# Pairing a minibinder with the strands of 8-oxo-dGTP diphosphatase

An exposed β-strand poses an awkward chemical problem. Its backbone amides and carbonyls already have water as a partner, so a binder must replace those hydrogen bonds in good register while fitting around both greasy and charged side chains. Here such a strand belonged to 8-oxo-dGTP diphosphatase from Pseudomonadota, and the binder was a 69-residue miniprotein.

Target sequence: MCQNSYKLIKLIYSRPILYQSHEIFGSKHIEVAVLVLINHQNRVLLTQRRCDVHLPDYWEFPGGKIESEETPKQALLREIQEELAYQPSQAQAWQKIDYQYPDFSVRLHIFKEHAEQPQVHSNEQQAMQWCAITELSNQQLPPANQGIVDALMQL

Starting binder: SSPPERGLRALKEVLRELDDPEKLMTVREFAAIVRRRFFERFPEDVELEIYAQPNGNGWAEFTFYLIFQ

Predicted structure:
Amino acid sequence: MCQNSYKLIKLIYSRPILYQSHEIFGSKHIEVAVLVLINHQNRVLLTQRRCDVHLPDYWEFPGGKIESEETPKQALLREIQEELAYQPSQAQAWQKIDYQYPDFSVRLHIFKEHAEQPQVHSNEQQAMQWCAITELSNQQLPPANQGIVDALMQL
Amino acid sequence: SSPPERGLRALKEVLRELDDPEKLMTVREFAAIVRRRFFERFPEDVELEIYAQPNGNGWAEFTFYLIFQ
């Protein structure tokens, strides 16, 4: 049984750092394909992480890690089928966003698709919501996903 | 006090001990030290996630999440 009854505490702390321009910050780099799926009501699809992941109250744009020998589009198609039973056949590459976590860096390959009434179904028992673009700033999103919101707000 | 209250206190104590602007560390070094010292003080069942965003002025903003079951 997946329960959403834990306590999350957030603490923000700023300090000077030793910047290393040649390494960005961490030794590991991953690349992720992400779908911004916009329906006819100008709402985007967000999924909620399963309760056994580290940010269980957070919403995110659906997607996943690009694996060896996959193109970003191939990874997108694979991940979205696995998560949502959906084929984003009209998705187009939109942006790339770099983000630095303490232990790794990530590059998001962001695809955007407008679909009138996309038929999505949660294959992994995640909650889903259609969120108005103007309300995205009110959602708790991982820091890397926040860059997607900023890009959407500039349109 | 509850585990979330003790966990938050432990994290704040670690940050206070490391709050020396003359001791420069990379983002990765700081996060690793915080994680190590936090779990030395609070070896209970909690997840600690650490995020960092450099701000361009030689500073970084760290966001810490403590996740209690």

All structures and all shifts in binding described here came from computation, not experiment.

In the starting model, the binder's second strand ran along the target from Lys7 to Arg15, paired backbone to backbone. Its first helix lay over the target's Ile9, Leu11 and Tyr13, and the following loop reached the target's Pro16 and Leu18. Each variant was compared with its parent, the best design up to that point.

## The paired strand and the helices beside it

The first variant combined Trp59Asn, Glu61Arg and Thr63Ile on the binder's second strand, and it ranked about level with the parent. Tryptophan had covered the target's Ser14, Arg15 and Pro16, whereas asparagine reached only Arg15. Arg61 still lay against the target's Ile12 and added a salt bridge to Asp150, while Ile63 kept the contact with the target's Lys10 and added Gln146. Gains and losses may have cancelled, and the starting design remained the parent.

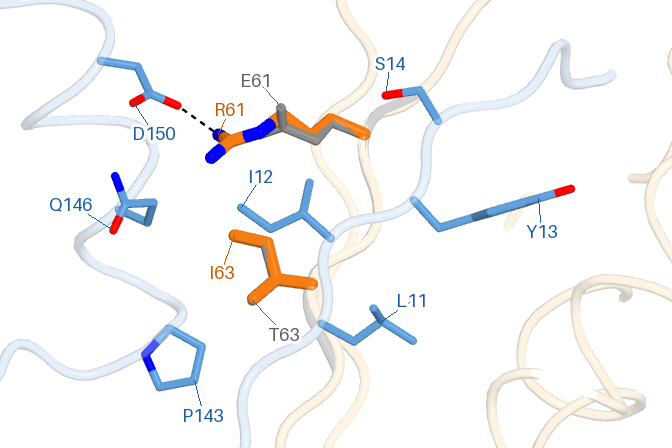
Glu61Arg and Thr63Ile near the target's Ile12, Gln146 and Asp150, with the old binder laid onto the new pose, old side chains in gray, new ones in orange and target residues in blue. Throughout, dashed lines are the polar contacts of just the one model drawn; a bond that most other predictions lack is treated as absent in the text.

Leu15Asp, Leu18Tyr and Ile50Val together were predicted to impair binding. In the first helix, the binder's Leu15 had rested on the target's Tyr13, and its Leu18 had made a backbone hydrogen bond to Arg15; Ile50 had no lasting contact. The variant could not be placed reliably, so its contacts are unknown. A carboxylate against an aromatic ring is one plausible cost.

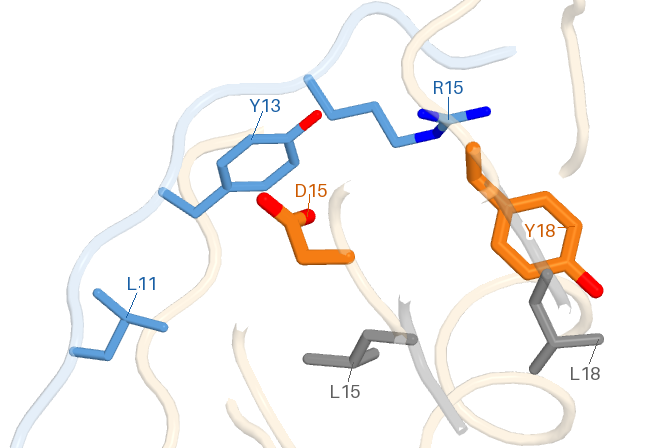
Leu15Asp and Leu18Tyr beside the target's Leu11, Tyr13 and Arg15.

With Leu11Glu, Met25Leu and Phe68Tyr, the modelled interface deteriorated, leaving no trustworthy pose. The binder's Met25 and Phe68 had bonded through their backbones to the target's Leu18 and Lys7, which the new residues could in principle also do. The binder's Leu11, though, had touched the target's own Leu11, and glutamate may have been too polar for that spot.

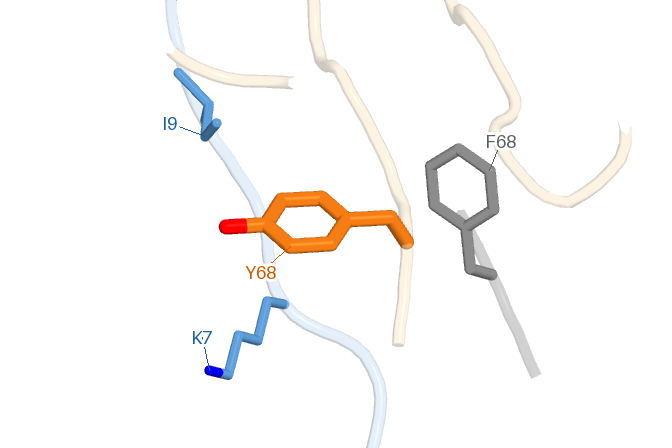
Phe68Tyr next to the target's Lys7 and Ile9.

A variant carrying Asp45Ala, Gln53Lys and Tyr65Glu ranked worse, and its placement was uncertain. Of these binder residues, only Tyr65 had made steady contact, lying across the target's Leu8 and Lys10. Glutamate might pair with a lysine, but it offers little of the broad surface a ring presents to leucine, which could account for the loss.

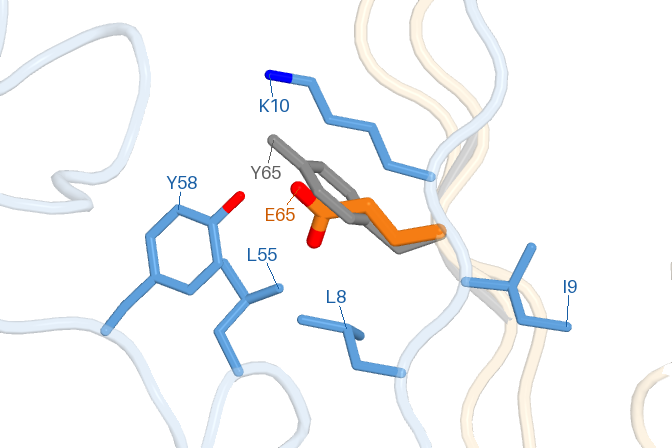
Tyr65Glu near the target's Leu8, Lys10 and Tyr58, with the variant laid onto the parent's pose.

Leu24Pro, Phe30Tyr and Glu49Met were predicted to destabilize the complex. The binder's loop residue Leu24 had nestled against the target's Pro16 and Leu18, and Phe30, in the second helix, against Tyr13 and Arg15; Glu49 had no steady partner. Proline might have distorted the loop, or the added hydroxyl might have fitted poorly, but no dependable pose emerged to settle it.

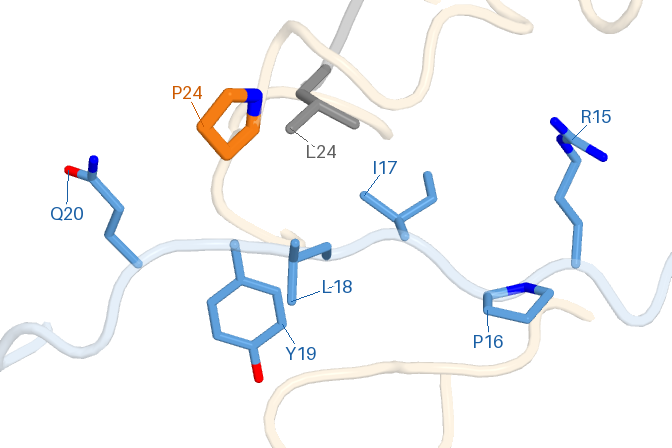
Leu24Pro alongside the target's Pro16, Ile17 and Leu18.

The combination of Gln53Glu, Phe62Tyr and Ile67Pro also ranked below the parent, with no convincing pose. The binder's Gln53 had made no lasting contact. Its Phe62 had paired with the target's Tyr13 backbone and touched Arg15 and Ile17, while Ile67 had met Tyr6 and Leu8. Proline lacks an amide hydrogen and suits β-strands poorly, making it a likely, though unisolated, cause.

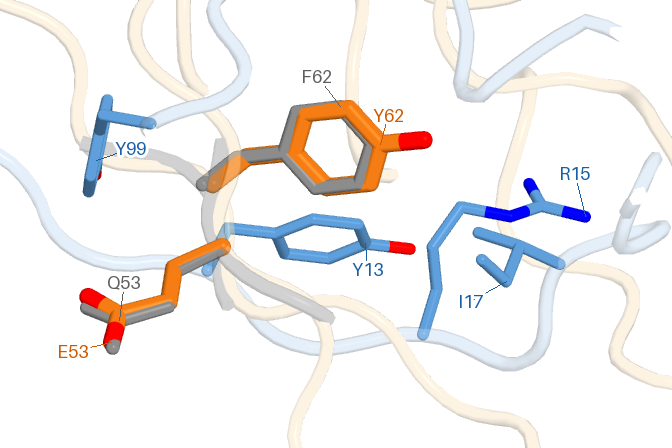
Phe62Tyr and Gln53Glu with the target's Tyr13, Arg15, Ile17 and Tyr99, the variant laid onto the parent's pose.

## The two strands and the second helix

Tyr51Val, Pro54Ile and Glu61Arg were predicted to improve binding. In the binder's first strand, Tyr51 had found no steady partner, but the smaller valine settled against the target's Tyr99, Tyr101 and Pro143. Pro54 had only grazed the target's Ile17; isoleucine made a backbone hydrogen bond with Asp98 and leaned on Gln100. Arg61 again bridged to the target's Asp150. The binder now engaged another target strand, perhaps helped by β-branched residues, which favor extended backbones. Credit could not be divided, and all three changes passed into the new parent.

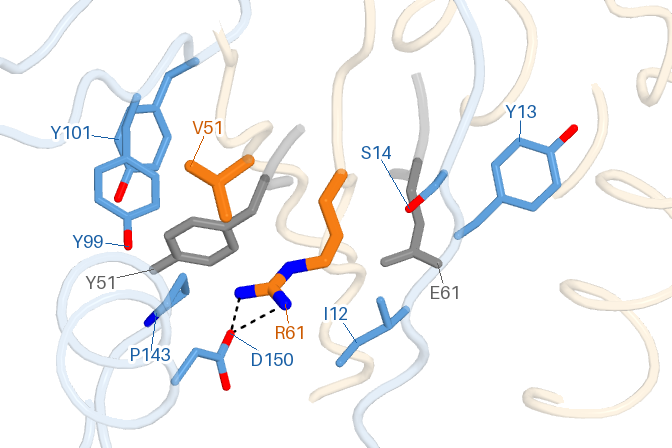
Tyr51Val and Glu61Arg among the target's Ile12, Tyr99, Tyr101, Pro143 and Asp150.

Phe30Met, tried alone, left the ranking essentially unchanged. Methionine lay against the target's Tyr13 and Arg15 just as phenylalanine had, suggesting that a flexible nonpolar chain could stand in for the ring. The parent kept Phe30.

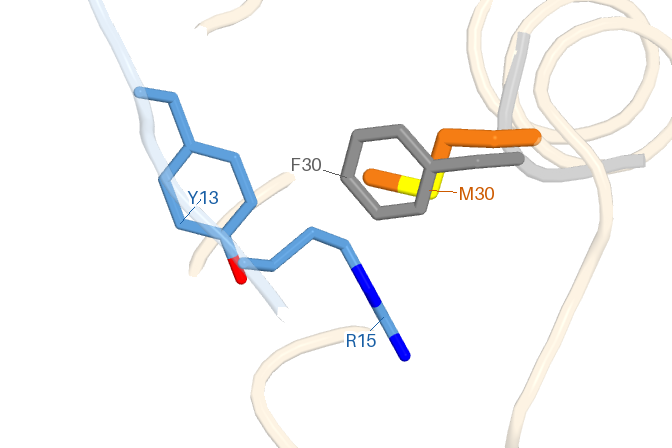
Phe30Met against the target's Tyr13 and Arg15.

## The loops and their neighbors

The modelled interface deteriorated with Asp19Tyr, Thr26Ser and Trp59Asn, and the binder had no reliable placement. Its Asp19 had hydrogen-bonded to the target's Tyr13, its Thr26 had touched Leu18 and Gln20, and its Trp59 had covered Ser14 through Pro16. Trp59Asn had already appeared in a neutral variant, so suspicion fell somewhat more on the loop changes, which removed a carboxylate and a methyl group.

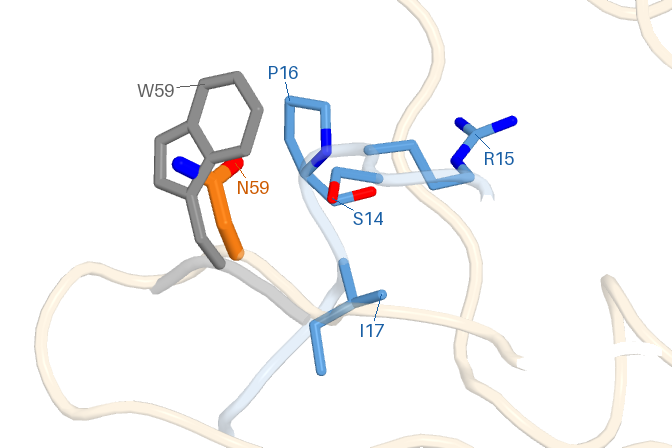
Trp59Asn over the target's Ser14, Arg15 and Pro16.

Leu15Val, Thr26Phe and Ala31Met ranked far worse. Valine shortened a binder side chain that had spanned the target's Leu11 and Tyr13. The other changes added bulk where Thr26 had met the target's Leu18 and Gln20 and where Ala31 had brushed Pro102. Lost packing or crowding could each be responsible, but the pose was too uncertain to tell.

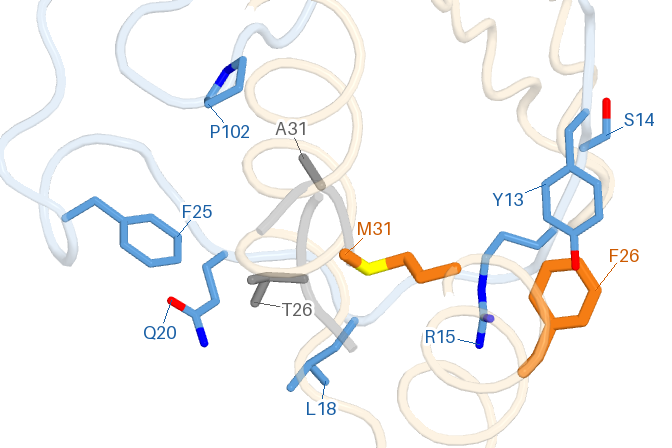
Thr26Phe and Ala31Met with the target's Leu18, Gln20 and Pro102, the variant laid onto the parent's pose.

On its own, Asn55Leu was predicted to stabilize the complex greatly. Neither side chain at this binder loop position made steady contact with the target. New packing appeared elsewhere: the binder's Ile54 on the target's Asp98, Thr63 on Ile12, and Tyr65 on the target's Leu55. Leucine may have steadied the loop between the binder's strands, though direct contacts do not explain the gain. This variant became the parent.

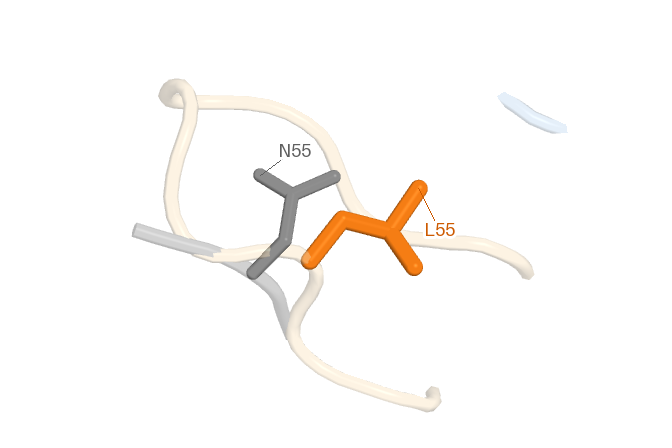
Asn55Leu in the binder, with no target residue close enough to draw.

## Along the second strand to the C-terminus

Val27Pro, Thr63Ile and Phe68Tyr were predicted to impair binding severely, and no credible pose remained. The binder's Val27, in the second helix, had touched the target's Gln100. Its Thr63 had sat among Lys10, Ile12 and Pro143, and its Phe68 had paired with the Lys7 backbone. Any of these contacts might have been disturbed.

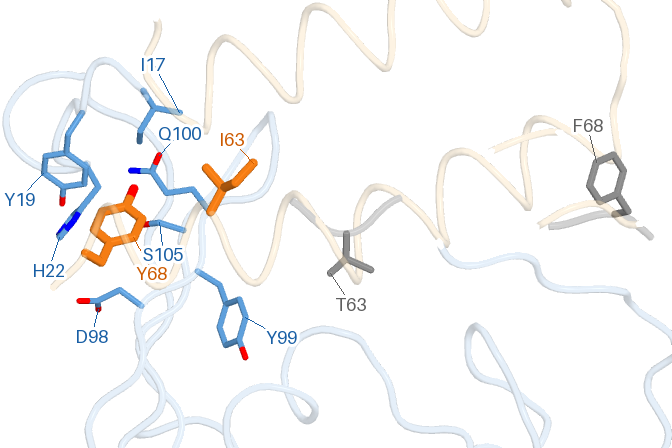
Thr63Ile and Phe68Tyr, with the variant laid onto the parent's pose and target residues including Ile17, Tyr19 and Gln100 drawn.

Leu11Phe, Ala31Val and Phe68Ile ranked much worse. Each new binder residue kept its predecessor's partner: the target's Leu11, Pro102 and Lys7 backbone, respectively. Elsewhere some contacts formed, while the binder's Lys12, Pro21 and Ile54 lost their packing on the target's Leu11, Pro16 and Tyr19. Altered side-chain shapes may have shifted the binder, but the contacts hardly explain so large a drop.

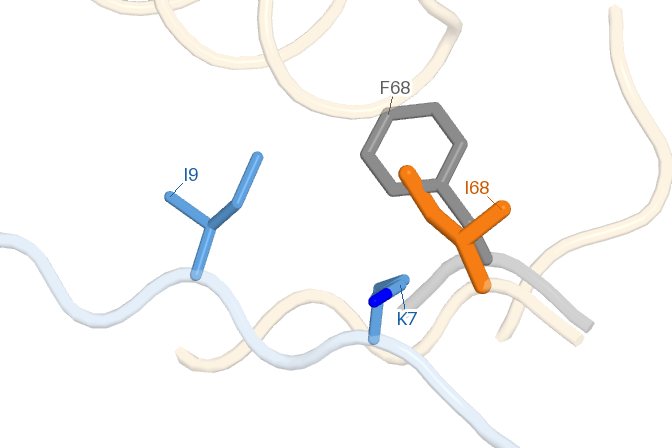
Phe68Ile beside the target's Lys7 and Ile9.

Thr63Ile by itself was predicted to destabilize the complex sharply, with no dependable pose. Isoleucine replaced a hydroxyl with an ethyl group where the binder met the target's Lys10, Ile12 and Pro143. Since the same change had been part of a neutral variant of the starting design, its cost seemed to depend on the surrounding residues.

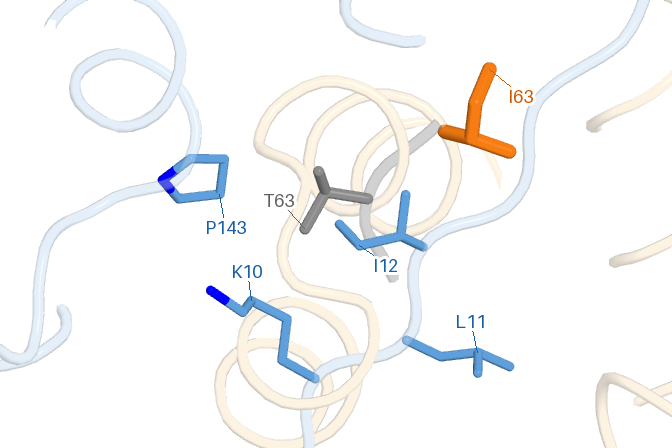
Thr63Ile near the target's Lys10, Ile12 and Pro143, with the variant laid onto the parent's pose.

The single change Gln69Leu made the modelled interface deteriorate badly. The binder's last residue had only skimmed the target's Ser5 and Tyr6, and the variant could not be positioned with confidence. An exposed terminus may prefer a polar side chain, but such faint contacts leave the result unexplained.

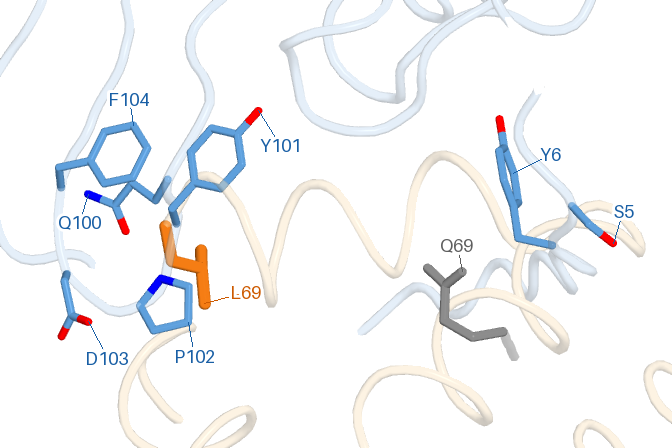
Gln69Leu with target residues including Ser5, Tyr6 and Pro102, the variant laid onto the parent's pose.

## Side chains on both flanks of the strand pair

Lys12Ile, Pro21Phe and Phe64Tyr ranked far below the parent. The binder's Lys12 had lain against the target's Leu11, which the shorter isoleucine scarcely reached, and Phe21 lost proline's contact with the target's Pro16. Tyr64 kept both the backbone bond and the packing with the target's Leu11. The binder's Lys23, Phe30 and Thr63 also let go of the target's Arg15, Tyr13 and Ile12, respectively, suggesting a general loosening.

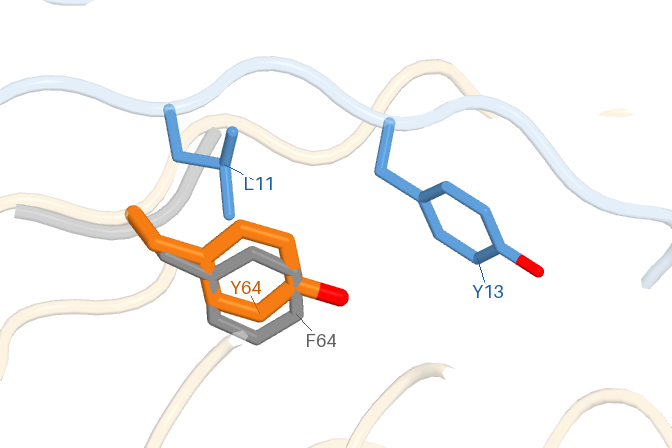
Phe64Tyr next to the target's Leu11 and Tyr13.

Arg28Lys, Arg61Gly and Phe68Trp were predicted to weaken binding greatly, and the pose became unreliable. The binder's Arg28 had hydrogen-bonded to the target's Pro102 backbone, and Phe68 had paired with Lys7. Glycine at 61 could neither cover the target's Ile12 nor bridge to Asp150, and it tends to loosen strands, so it probably contributed.

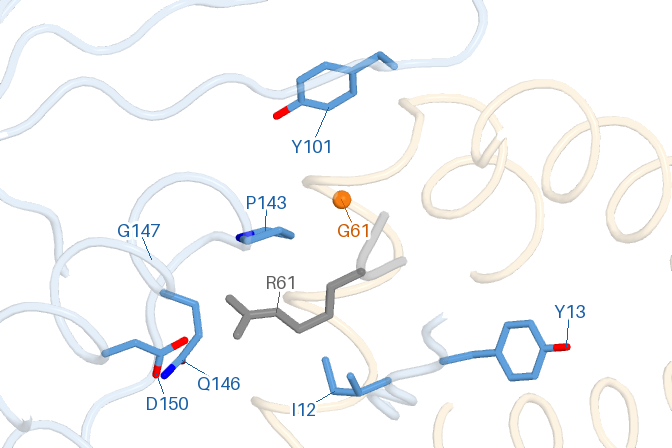
Arg61Gly near the target's Ile12 and Asp150, with the variant laid onto the parent's pose.

Phe30Leu, Val51Leu and Leu66Phe ranked much worse too, again without a clear placement. The binder's Phe30 had touched the target's Tyr13 and Arg15, and Leu66 had paired with the Ile9 backbone. Val51 had fitted against the target's Tyr99, Tyr101 and Pro143. Leucine may have been too large there, consistent with tyrosine's earlier lack of steady contact, although the other changes could also be responsible.

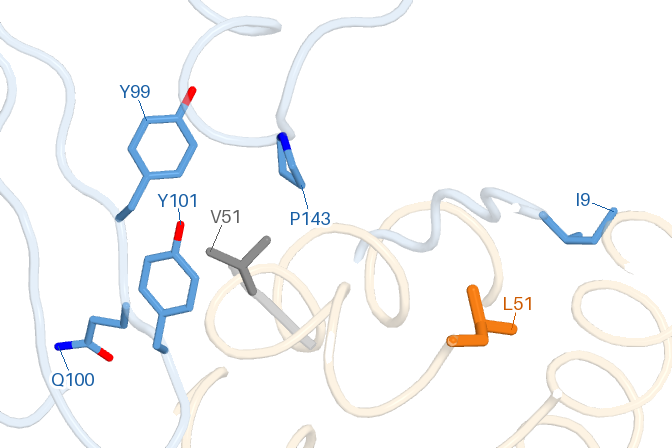
Val51Leu facing the target's Tyr99, Tyr101 and Pro143, with the variant laid onto the parent's pose.

Gln53Glu, Trp59Asn and Thr63Ile together were predicted to stabilize the complex. The binder's Glu53 kept glutamine's packing on the target's Ile97 and Tyr99, despite sitting near the like-charged Asp150. Asn59 retained only the target's Arg15, and Ile63 kept Lys10 and Pro143 while trading Ile12 for Gln146. These contacts do not explain the improvement. Thr63Ile alone had ranked far worse on this same parent, so its companions apparently altered how it was accommodated. All three changes were kept.

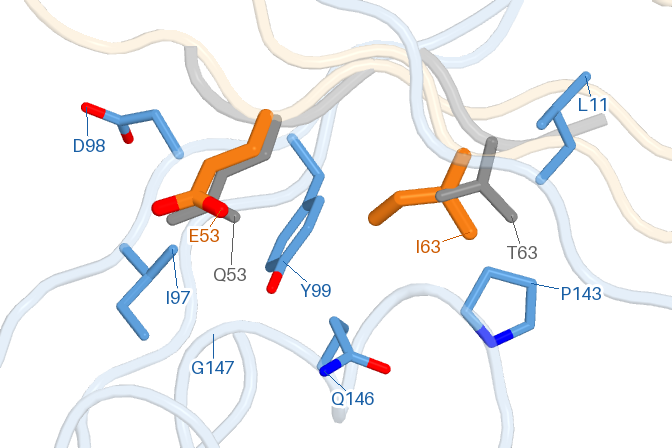
Thr63Ile and Gln53Glu among the target's Ile97, Tyr99, Pro143 and Gln146.

## The whole interface

That last variant was the best overall, with a confidently predicted interface and a far better ranking than the start. It carried Tyr51Val, Gln53Glu, Pro54Ile, Asn55Leu, Trp59Asn, Glu61Arg and Thr63Ile.

Final binder: SSPPERGLRALKEVLRELDDPEKLMTVREFAAIVRRRFFERFPEDVELEIVAEILGNGNARFIFYLIFQ

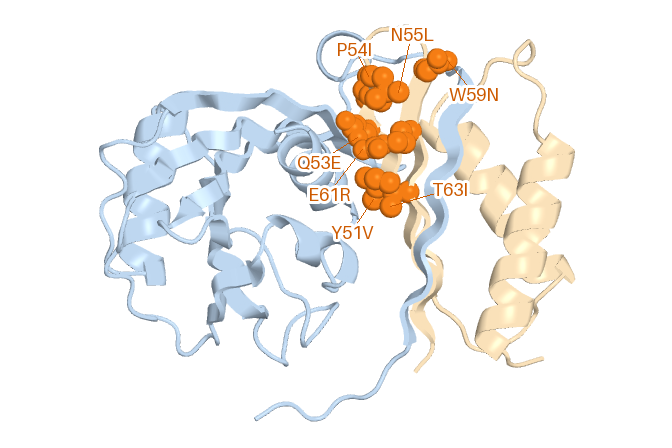
The whole final complex, with the target in pale blue, the binder in pale orange and side chains that differ from the start as orange spheres.

The predictions favored a binder that paired with two target strands: binder positions 60, 62, 64, 66 and 68 along the target's Arg15 to Lys7, and positions 52 and 54 against Gln100 and Asp98. They favored compact valine at 51 for the target's Tyr99, Tyr101 and Pro143, isoleucine rather than proline at 54, and arginine at 61 near Asp150, though these arrived together. Leucine at binder position 55 was the only isolated gain.

The preferred designs also kept binder leucines at 11 and 15 over the target's Leu11 and Tyr13, phenylalanine or methionine at 30, a broad tyrosine at 65, phenylalanine at 68 and glutamine at 69. The predictions argued against leucine at 69, and against isoleucine at 63 without its companions at 53 and 59. More tentatively, they disfavored acidic residues on the nonpolar contacts, proline or glycine within the paired strand, and extra bulk at 51.